# A minibinder against a Paenibacillaceae racemase

The surface covered by the binder consists of an exposed β-strand, an adjoining loop and the surrounding helices of an Asp/Glu/hydantoin racemase from Paenibacillaceae. All structures and binding outcomes here were computed, and none was measured.

Target sequence: MKLKIACLHAHESNIAYIDGLRVPDGLSWAHYVDPGLIARMGADESFTEDHARAHVVRQLEWMAKAGADAILITCTNYIALLDESQLAVKLPILKIDEPFFEEICRRTGPQALLFTNPATVAGTMSRLYDYAERGNRGRPQIETVVLPEAFGLIMRGEKGAYQDVVQAELDRLLDAEPARPVSVAQLSMVDAAEQAEAARGVTIGHPLRPLASVVEALARELGGR

Starting binder, 63 residues: MKIYALVLESDLEKILARLDAEVLSRTEEDGEIWVLIEIETDDISDYRELVDLSDDDSFFEIR

A model of the two together, with the target as the first chain:
């Protein structure tokens, strides 16, 4: 049985991360990009929050009409705008960071969460804590570790140097506290995390592995019906 | 790769001048005419040029 998951992205660079997931045979992706919504929300005073919410609903319904068994939203701003009660369609909706947050919330004790872009820390932590609250859980004990010198590297396109710096910081964190779980918060860091895992024989958290697990579980559920 | 785009008719002349696009359909919404186009290309820079030529309300599917 073939399954199609339609993805809503704000930026086309996210497509490669999703296409790179290890997924069950017979699952395919459809990629949709809306690059203008976030810019318009910031620039056009006449474009209200209700307009933005309606816009997201309209896009998801257009994606569903093209034929999809589920939806994946990769932009956290679009996730925040979505009111699922306004959707006419009845499809599963996956939200990119929630499988990762579930993984974090299942751990007890102190954890490290590594970032390279300082601008993303507050929003990610707020969404993580909101996710924990919705699940009637206490806040996870997170030390945020920010590596802002690495951000300049990726912005200049120096991907190899970026990966080296991220991997070195992961090594430092694990050398200092070998038993403490460490995760990376950003998709750009996943390759470095997987290289560090392979080199050290440990698990490092990142958003793509738990997403792939949820996709696999969804495919079994939809194919088993 | 194939790119499907929903673009304003007012942008269509610019887009067709720069990109090898096929017009698939037209739809009127709220006094505007929206045009569904298809571009077949191996080059992601064609997508980026399409975005630059298109209104902020445009919507894209990349296959």
């Amino acid at each position: 049985m073939k399954l199609k998951i339609a993805c809503l992205h704000a930026h086309e660079s996210n497509i490669a991360y999703i296409d790179g997931l290890r997924v069950p045979d017979g699952l395919s992706w459809a990629h949709y990009v809306d690059p203008g919504l976030i810019a318009r929300m910031g620039a056009d005073e006449s474009f209200t929050e209700d307009h933005a919410r309606a816009h997201v609903v309209r896009q998801l319904e257009w994606m569903a009409k093209a034929g999809a068994d589920a939806i994946l939203i990769t932009c956290t701003n679009y996730i925040a705008l979505l009111d699922e009660s306004q959707l006419a369609v009845k499809l599963p909706i996956l939200k990119i960071d929630e499988p990762f947050f579930e993984e974090i919330c299942r751990r007890t004790g102190p954890q490290a969460l590594l970032f390279t872009n300082p601008a993303t820390v507050a929003g990610t932590m707020s969404r993580l804590y909101d996710y924990a609250e919705r699940g009637n859980r206490g806040r996870p004990q997170i030390e945020t570790v920010v590596l802002p010198e690495a951000f300049g590297l990726i912005m200049r396109g120096e991907k190899g140097a970026y990966q080296d710096v991220v991997q070195a910081e992961l090594d430092r964190l694990l050398d200092a506290e070998p038993a403490r779980p460490v995760s990376v918060a950003q998709l750009s860091m996943v390759d470095a995390a997987e290289q560090a895992e392979a080199a050290r024989g440990v698990t490092i958290g990142h958003p793509l592995r738990p997403l792939a697990s949820v996709v696999e579980a969804l495919a079994r559920e939809l194919g088993g019906r | 790769m194939k790119i499907y785009a929903l673009v304003l008719e007012s942008d269509l002349e610019k887009i067709l001048a720069r990109l090898d696009a096929e017009v698939l359909s037209r739809t009127e919404e709220d006094g505007e005419i929206w045009v569904l186009i298809e571009i077949e290309t191996d080059d992601i820079s064609d997508y980026r040029e399409l975005v630059d030529l298109s209104d902020d309300d445009s919507f894209f599917e990349i296959r």

The starting binder had no reliable predicted pose. Each candidate was made from the best design so far, called the parent. Changes always refer to the binder, and target residues are marked as such.

## 1. Arg48 and Asp56

The candidate had histidine in place of Arg48, in helix 2, and proline in place of Asp56, in a loop. Neither old residue had assignable contacts. The predicted binding call was a loss. This candidate also lacked a reliable pose, leaving no contacts to explain the result.

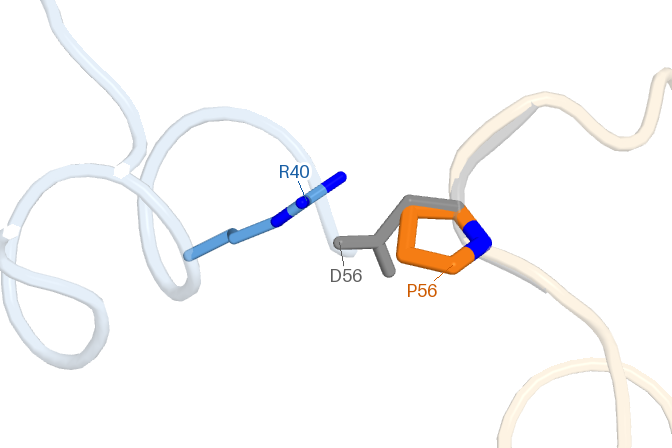
Proline (orange) in place of Asp56 (gray) near target Arg40 (blue), with the old binder overlaid on the new pose. The close-ups each come from a single predicted structure, whose polar contacts are dashed; a bond that most other predictions lack is treated as absent in the text.

## 2. Glu29 and Asp56

Arginine went in place of Glu29, in strand 2, and proline in place of Asp56, again with no known contacts to lose. The pair was predicted to help binding and became the parent.

A definite pose emerged, with Pro56 against target Gly36 and Arg29 alongside target Arg58, despite their like charges. Proline may suit the exposed backbone of a glycine, but it had not been enough in candidate 1.

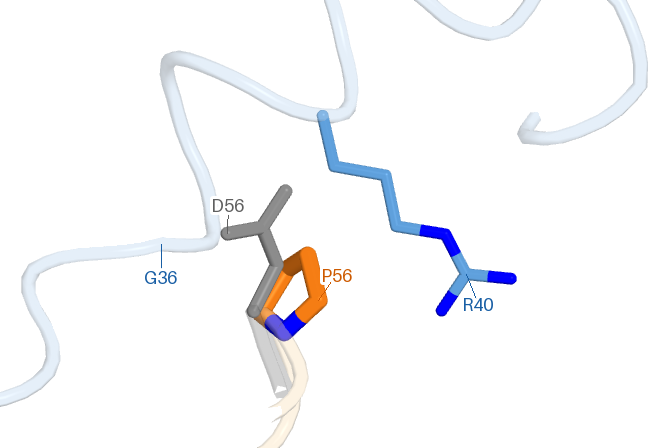
Proline in place of Asp56, with target Gly36 and Arg40.

## 3. Thr27 and Ile44

This candidate had valine in place of Thr27, a strand 2 residue without steady contacts, and leucine in place of Ile44, which lay against target Glu12 from helix 2. It was predicted to perform far better than the parent and replaced it.

Val27 made no steady contact, and Leu44 only grazed target Glu12. Elsewhere, Arg29 gained a hydrogen bond to target Gln59 and Asp30 a salt bridge to target Arg58, while Ile62 lost its packing on target Val33. The binder may have settled differently, though neither change could be credited alone.

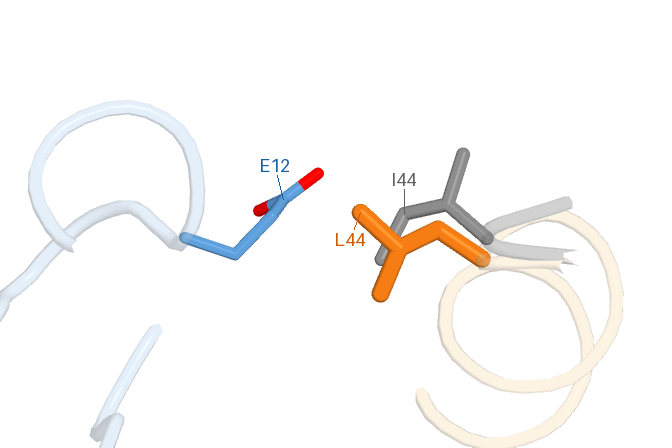
Leucine in place of Ile44, with target Glu12.

## 4. Leu12 and Leu36

The changes were valine in place of Leu12, in helix 1, and tyrosine in place of Leu36, in strand 3. Neither leucine touched the target consistently. The computed call was essentially no change, and the parent stayed.

Tyr36 reached target Trp62, but Arg29 stopped packing against target Arg58, as did Pro56 against target Gly36. The new aromatic contact may have been offset by those losses.

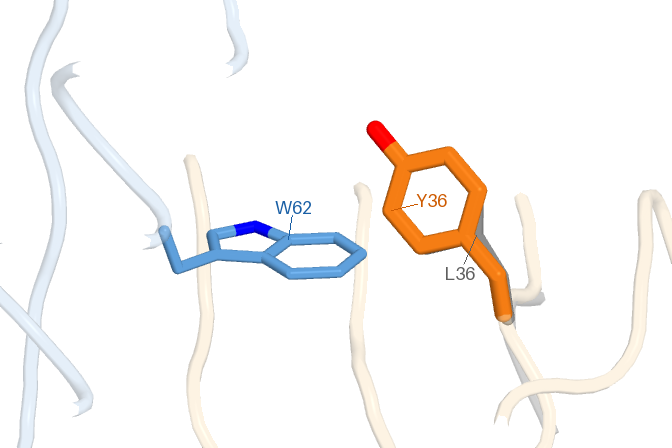
Tyrosine in place of Leu36, with target Trp62.

## 5. Asp30 and Trp34

Asparagine went in place of Asp30, the loop residue salt-bridged to target Arg58, and phenylalanine in place of Trp34, which had no steady contact from strand 3. The pair appeared to help predicted binding and was carried forward.

Asn30 now rested against target Arg58, Arg29 no longer did, and Phe34 made no steady contact. The salt bridge was evidently dispensable, as solvent-exposed ones often are, but the contacts did not explain the gain.

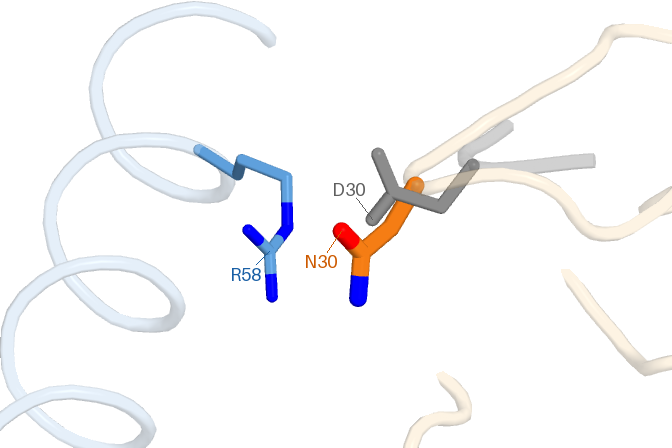
Asparagine in place of Asp30, with target Arg58.

## 6. Arg29 and Arg48

The candidate had leucine in place of Arg29, which hydrogen-bonded to target Gln59 near target Arg58, and tyrosine in place of Arg48, which formed a salt bridge with target Glu12. It performed far worse than the parent in the prediction, with no reliable pose. Leucine cannot donate a side-chain hydrogen bond and tyrosine has no positive charge, so either could have cost a polar anchor.

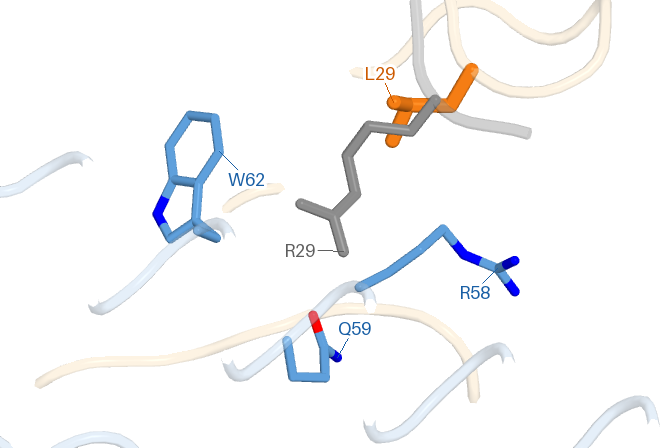
Leucine in place of Arg29, overlaid on the parent's pose, with target Arg58, Gln59 and Trp62.

## 7. Asp57 and Phe60

Alanine went in place of Asp57, a loop residue that paired with target Arg40 and touched target His55. Arginine went in place of Phe60, in strand 4, which lay on target Pro35 and shared a backbone hydrogen bond with target Val33.

The predicted call was a large loss, and the pose became uncertain. Removing the carboxylate while adding a positive charge near target Arg40 probably hurt, as may the loss of the ring on the target proline.

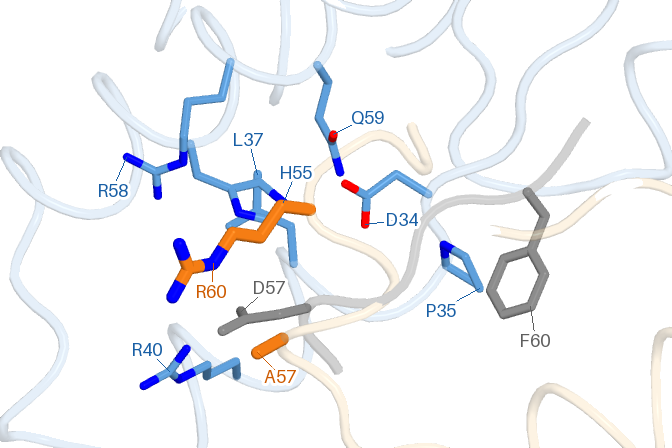
Arginine in place of Phe60 and alanine in place of Asp57, overlaid on the parent's pose, with target residues including Pro35, Arg40 and His55.

## 8. Pro56 and Phe59

The changes were glutamate in place of Pro56, which touched target Gly36 and Arg40, and leucine in place of Phe59. From strand 4, that ring nestled among target Leu8, Tyr32, Val33, Asp34, Gln59, Trp62 and Met63. The pair seemed neutral for predicted binding and was not kept.

Glu56 retained the proline's contacts, while Leu59 no longer reached target Leu8, Val33 or Met63. Asp57 traded its packing on target His55 for a hydrogen bond, and both Asp57 and Ser58 gained hydrogen bonds involving backbone with target Gln59. These may have compensated for a less well-filled pocket.

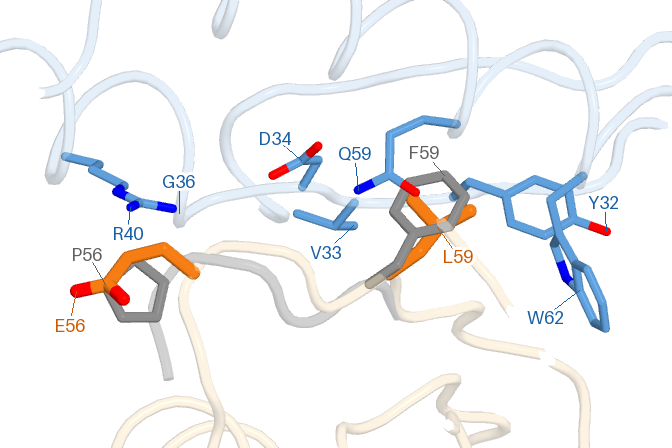
Leucine in place of Phe59 and glutamate in place of Pro56, with target residues including Tyr32, Gly36, Arg40 and Trp62.

## 9. Arg29 and Ile62

Isoleucine went in place of Arg29, the partner of target Gln59. Threonine went in place of Ile62, in strand 4, which touched target Ile15 and paired its backbone with target His31. Predicted performance fell far below the parent's, without a dependable pose. Threonine can keep backbone bonds, so the likelier costs were poorer hydrophobic packing or the missing Arg29 hydrogen bond.

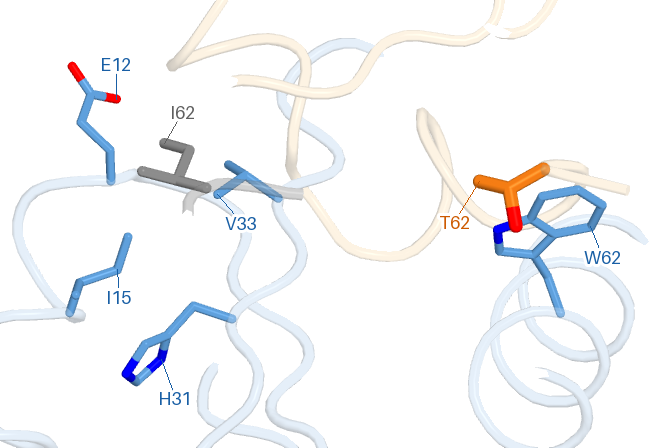
Threonine in place of Ile62, overlaid on the parent's pose, with target residues including Ile15 and His31.

## 10. Asn30 and Val51

The candidate had histidine in place of Asn30, which rested on target Arg58, and alanine in place of Val51, which covered target Pro35 from helix 2. The computed call was a large loss, although a pose persisted.

His30 kept its packing and added a hydrogen bond to target Arg58. Leu44, Arg48 and Phe60 gained contacts with target Glu12, His11 and Val33, respectively. However, Ala51 hardly reached target Pro35, and Asp57 lost its packing on target His55. Uncovering the proline may have outweighed the additions.

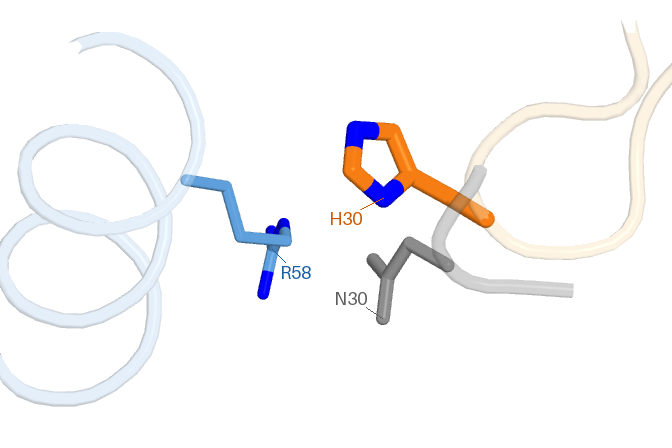
Histidine in place of Asn30, with target Arg58.

## 11. Arg48 and Phe59

Threonine went in place of Arg48, the partner of target Glu12, and tyrosine in place of Phe59, in the pocket beside target Trp62. The pair was predicted to hurt binding badly and left no reliable pose. Threonine was probably too short to reach the glutamate, and the tyrosine hydroxyl may have fitted poorly in a largely nonpolar pocket.

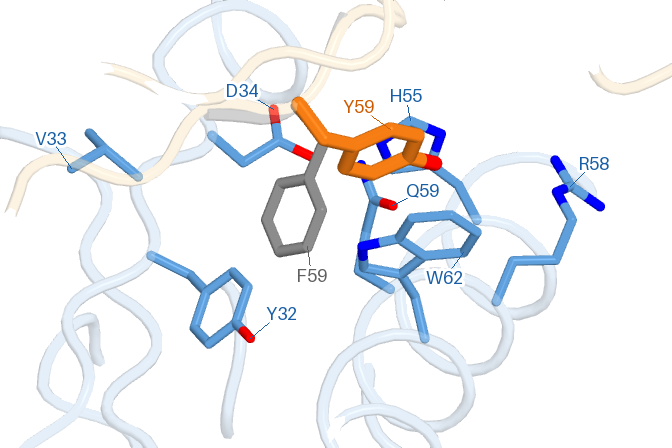
Tyrosine in place of Phe59, overlaid on the parent's pose, with target residues including Tyr32, Gln59 and Trp62.

## 12. Phe60 and Glu61

The changes were serine in place of Phe60, which contacted target Val33 and Pro35, and glycine in place of Glu61, which lay against target Tyr32. This form was predicted to perform far worse than the parent and could not be placed with confidence. Both changes removed packing surface, and glycine may also have loosened strand 4 where it paired with the target.

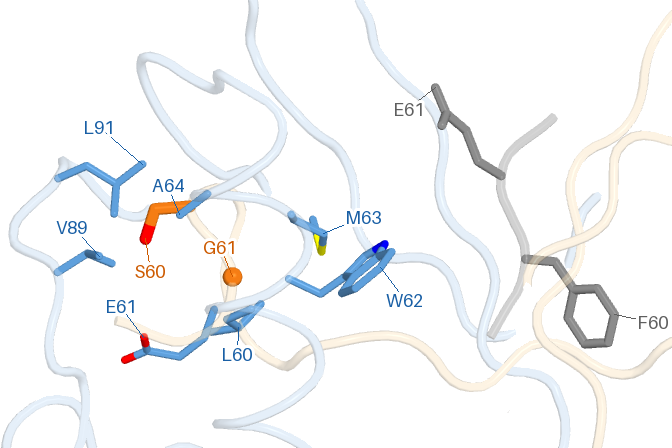
Serine in place of Phe60 and glycine in place of Glu61, overlaid on the parent's pose, with target residues including Trp62, Met63 and Ala64.

## 13. Leu6, Arg48, Phe60 and Ile62

This candidate had tyrosine in place of Leu6, in strand 1, alanine in place of Arg48, methionine in place of Phe60 and valine in place of Ile62. The old side chains met target Trp62, Glu12, Pro35 and Ile15, respectively. The predicted call was a large loss, with no dependable pose. The salt bridge was gone and hydrophobic contacts were reshaped across the interface, so no single cause could be identified.

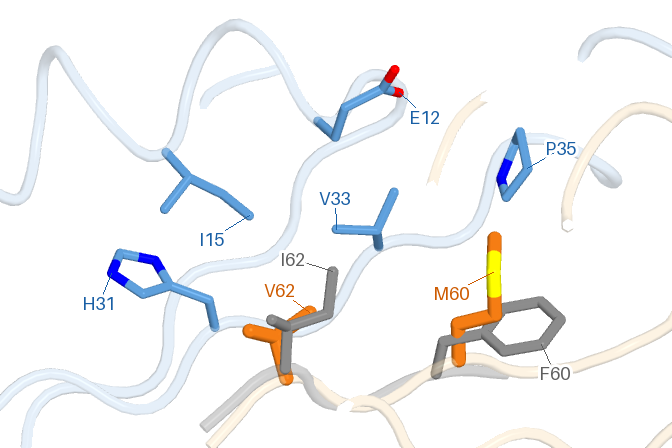
Valine in place of Ile62 and methionine in place of Phe60, with target residues including Ile15, Val33 and Pro35.

## 14. Arg29 and Glu61

Valine went in place of Arg29, which bonded to target Gln59, and isoleucine in place of Glu61, which touched target Tyr32. The pair appeared to hurt predicted binding severely, and the pose was unresolved. Leucine, isoleucine and valine at position 29 had now all accompanied large losses. That suggested a need for arginine's reach and hydrogen bonding, although each came with another change.

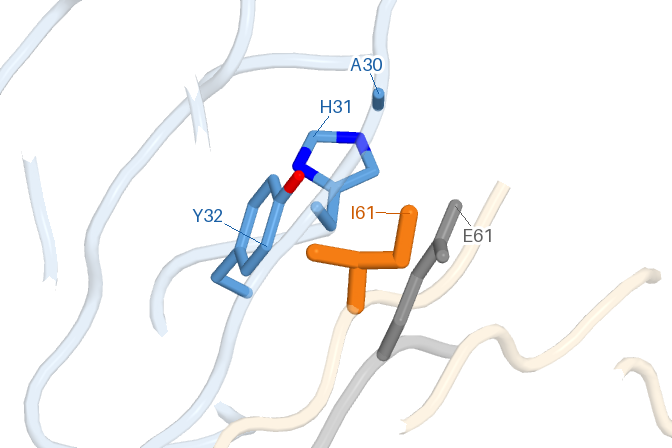
Isoleucine in place of Glu61, with target Ala30, His31 and Tyr32.

## 15. Leu6, Val51, Asp57 and Glu61

The candidate had lysine in place of Leu6, threonine in place of Val51, threonine in place of Asp57 and alanine in place of Glu61. The old residues contacted target Trp62, Pro35, Arg40 with His55, and Tyr32, respectively. It fared far worse than the parent in the model and had no reliable pose. Making hydrophobic contacts polar, removing the salt bridge and trimming residue 61 could each have contributed.

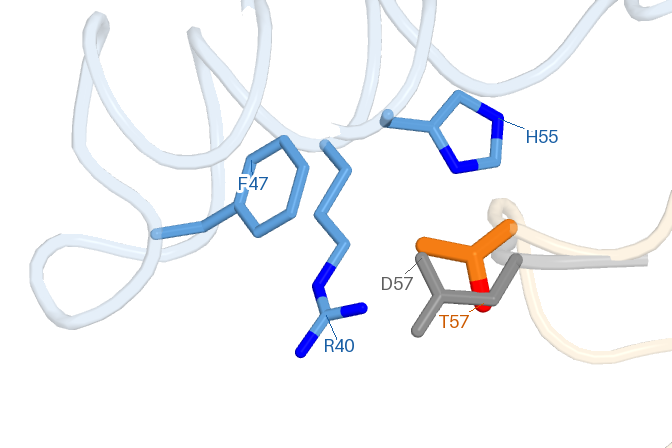
Threonine in place of Asp57, with target Arg40, Phe47 and His55.

## 16. Arg48 and Asp57

Glutamate went in place of both Arg48 and Asp57, the salt-bridge partners of target Glu12 and Arg40, respectively. The computed call was a large loss, with the pose left uncertain. Glu48 probably repelled target Glu12. Glu57 kept its charge, but its extra length may have misplaced the carboxylate.

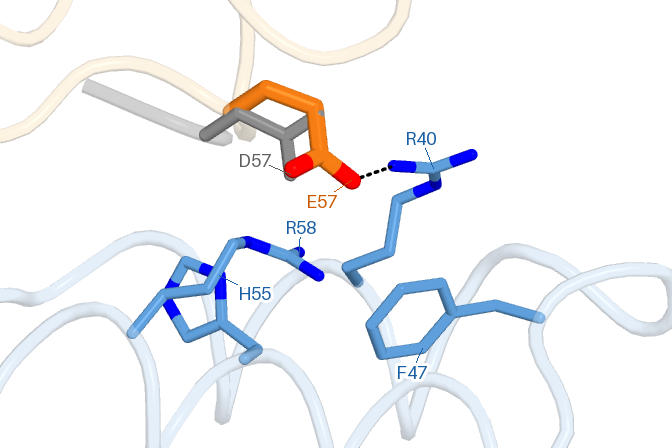
Glutamate in place of Asp57, with target Arg40, Phe47, His55 and Arg58.

## 17. Leu44 and Tyr47

The changes, both in helix 2, were alanine in place of Leu44, which grazed target Glu12, and leucine in place of Tyr47, which lay across target Glu12 and Val33. They were predicted to hurt binding greatly, and no reliable pose remained. The smaller side chains probably left a gap between this helix and the target.

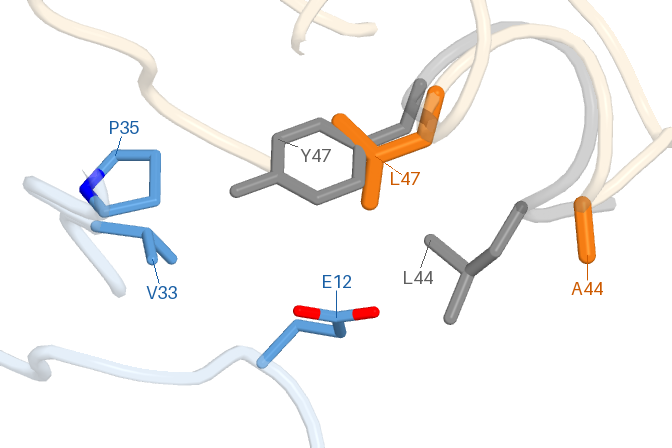
Leucine in place of Tyr47 and alanine in place of Leu44, overlaid on the parent's pose, with target Glu12, Val33 and Pro35.

## 18. Leu12, Val23, Leu36 and Arg48

The candidate had valine in place of Leu12, isoleucine in place of Val23, in strand 2, tyrosine in place of Leu36 and histidine in place of Arg48. Only Arg48 had a steady contact, its salt bridge to target Glu12. This form was predicted to outperform the parent and was kept.

His48 both hydrogen-bonded to target Glu12 and packed against it, and Leu44 closed in on the same residue. Tyr36 met target Trp62, while Val12 and Ile23 made no steady contact. Val12 and Tyr36 had been neutral in candidate 4, which pointed toward His48 or Ile23, though on a different parent. His48 had also appeared in candidate 1, so any benefit probably required an established interface.

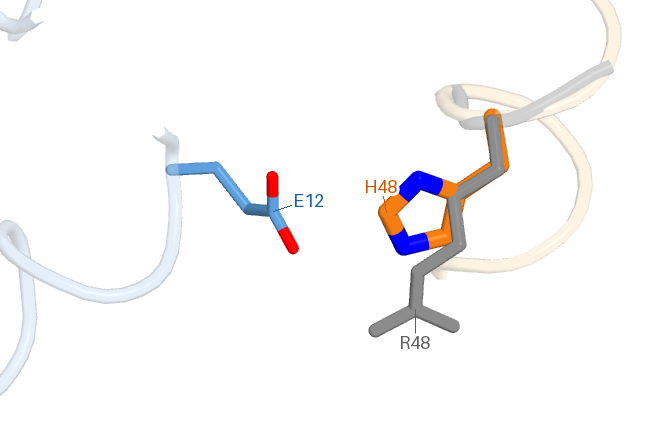
Histidine in place of Arg48, with target Glu12.

## The resulting design

Candidate 18 was the best overall, combining its changes with those of candidates 2, 3 and 5. It had a confidently modelled interface and was predicted to bind far better than the start.

Final sequence: MKIYALVLESDVEKILARLDAEILSRVERNGEIFVYIEIETDDLSDYHELVDLSDPDSFFEIR

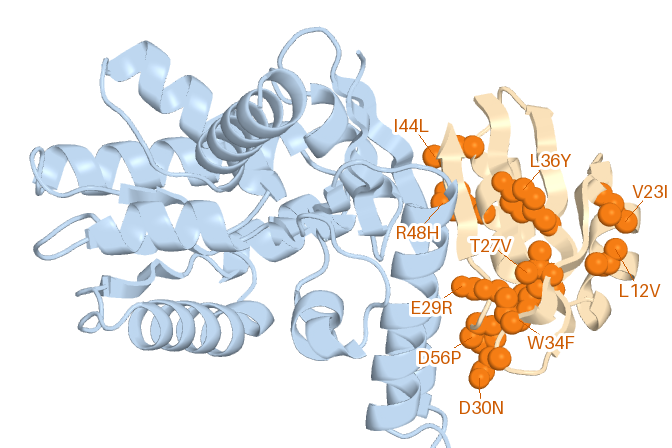
The final complex, with the target in pale blue, the binder in pale orange and side chains that differ from the start as orange spheres.

## What the predictions favored

Changes always came in groups, so preferences at single positions remained inferences. The favored interface centered on binder strand 4, with the backbones of Phe60 and Ile62 bonded to target Val33 and His31. Position 59 suited a nonpolar side chain in the pocket beside target Trp62, either phenylalanine or, alongside Glu56, leucine.

Around this core, the predictions favored substantial hydrophobic side chains: binder Phe60 and Val51 on target Pro35, Ile62 on target Ile15, Tyr47 on target Val33, and Leu6, Val27 and Tyr36 on target Trp62. Binder Glu61 added packing on target Tyr32.

The preferred polar anchors were binder Asp57 for target Arg40, histidine or arginine at 48 for target Glu12, and Arg29 for target Gln59 and the backbone of target Arg58. Binder position 30 needed no charge, and position 56 tolerated proline or glutamate.

The predictions argued against aliphatic residues at binder position 29, an acid at 48, replacing Asp57, adding a hydroxyl at 59, and shrinking or polarizing the side chains at 47, 51, 60 and 62.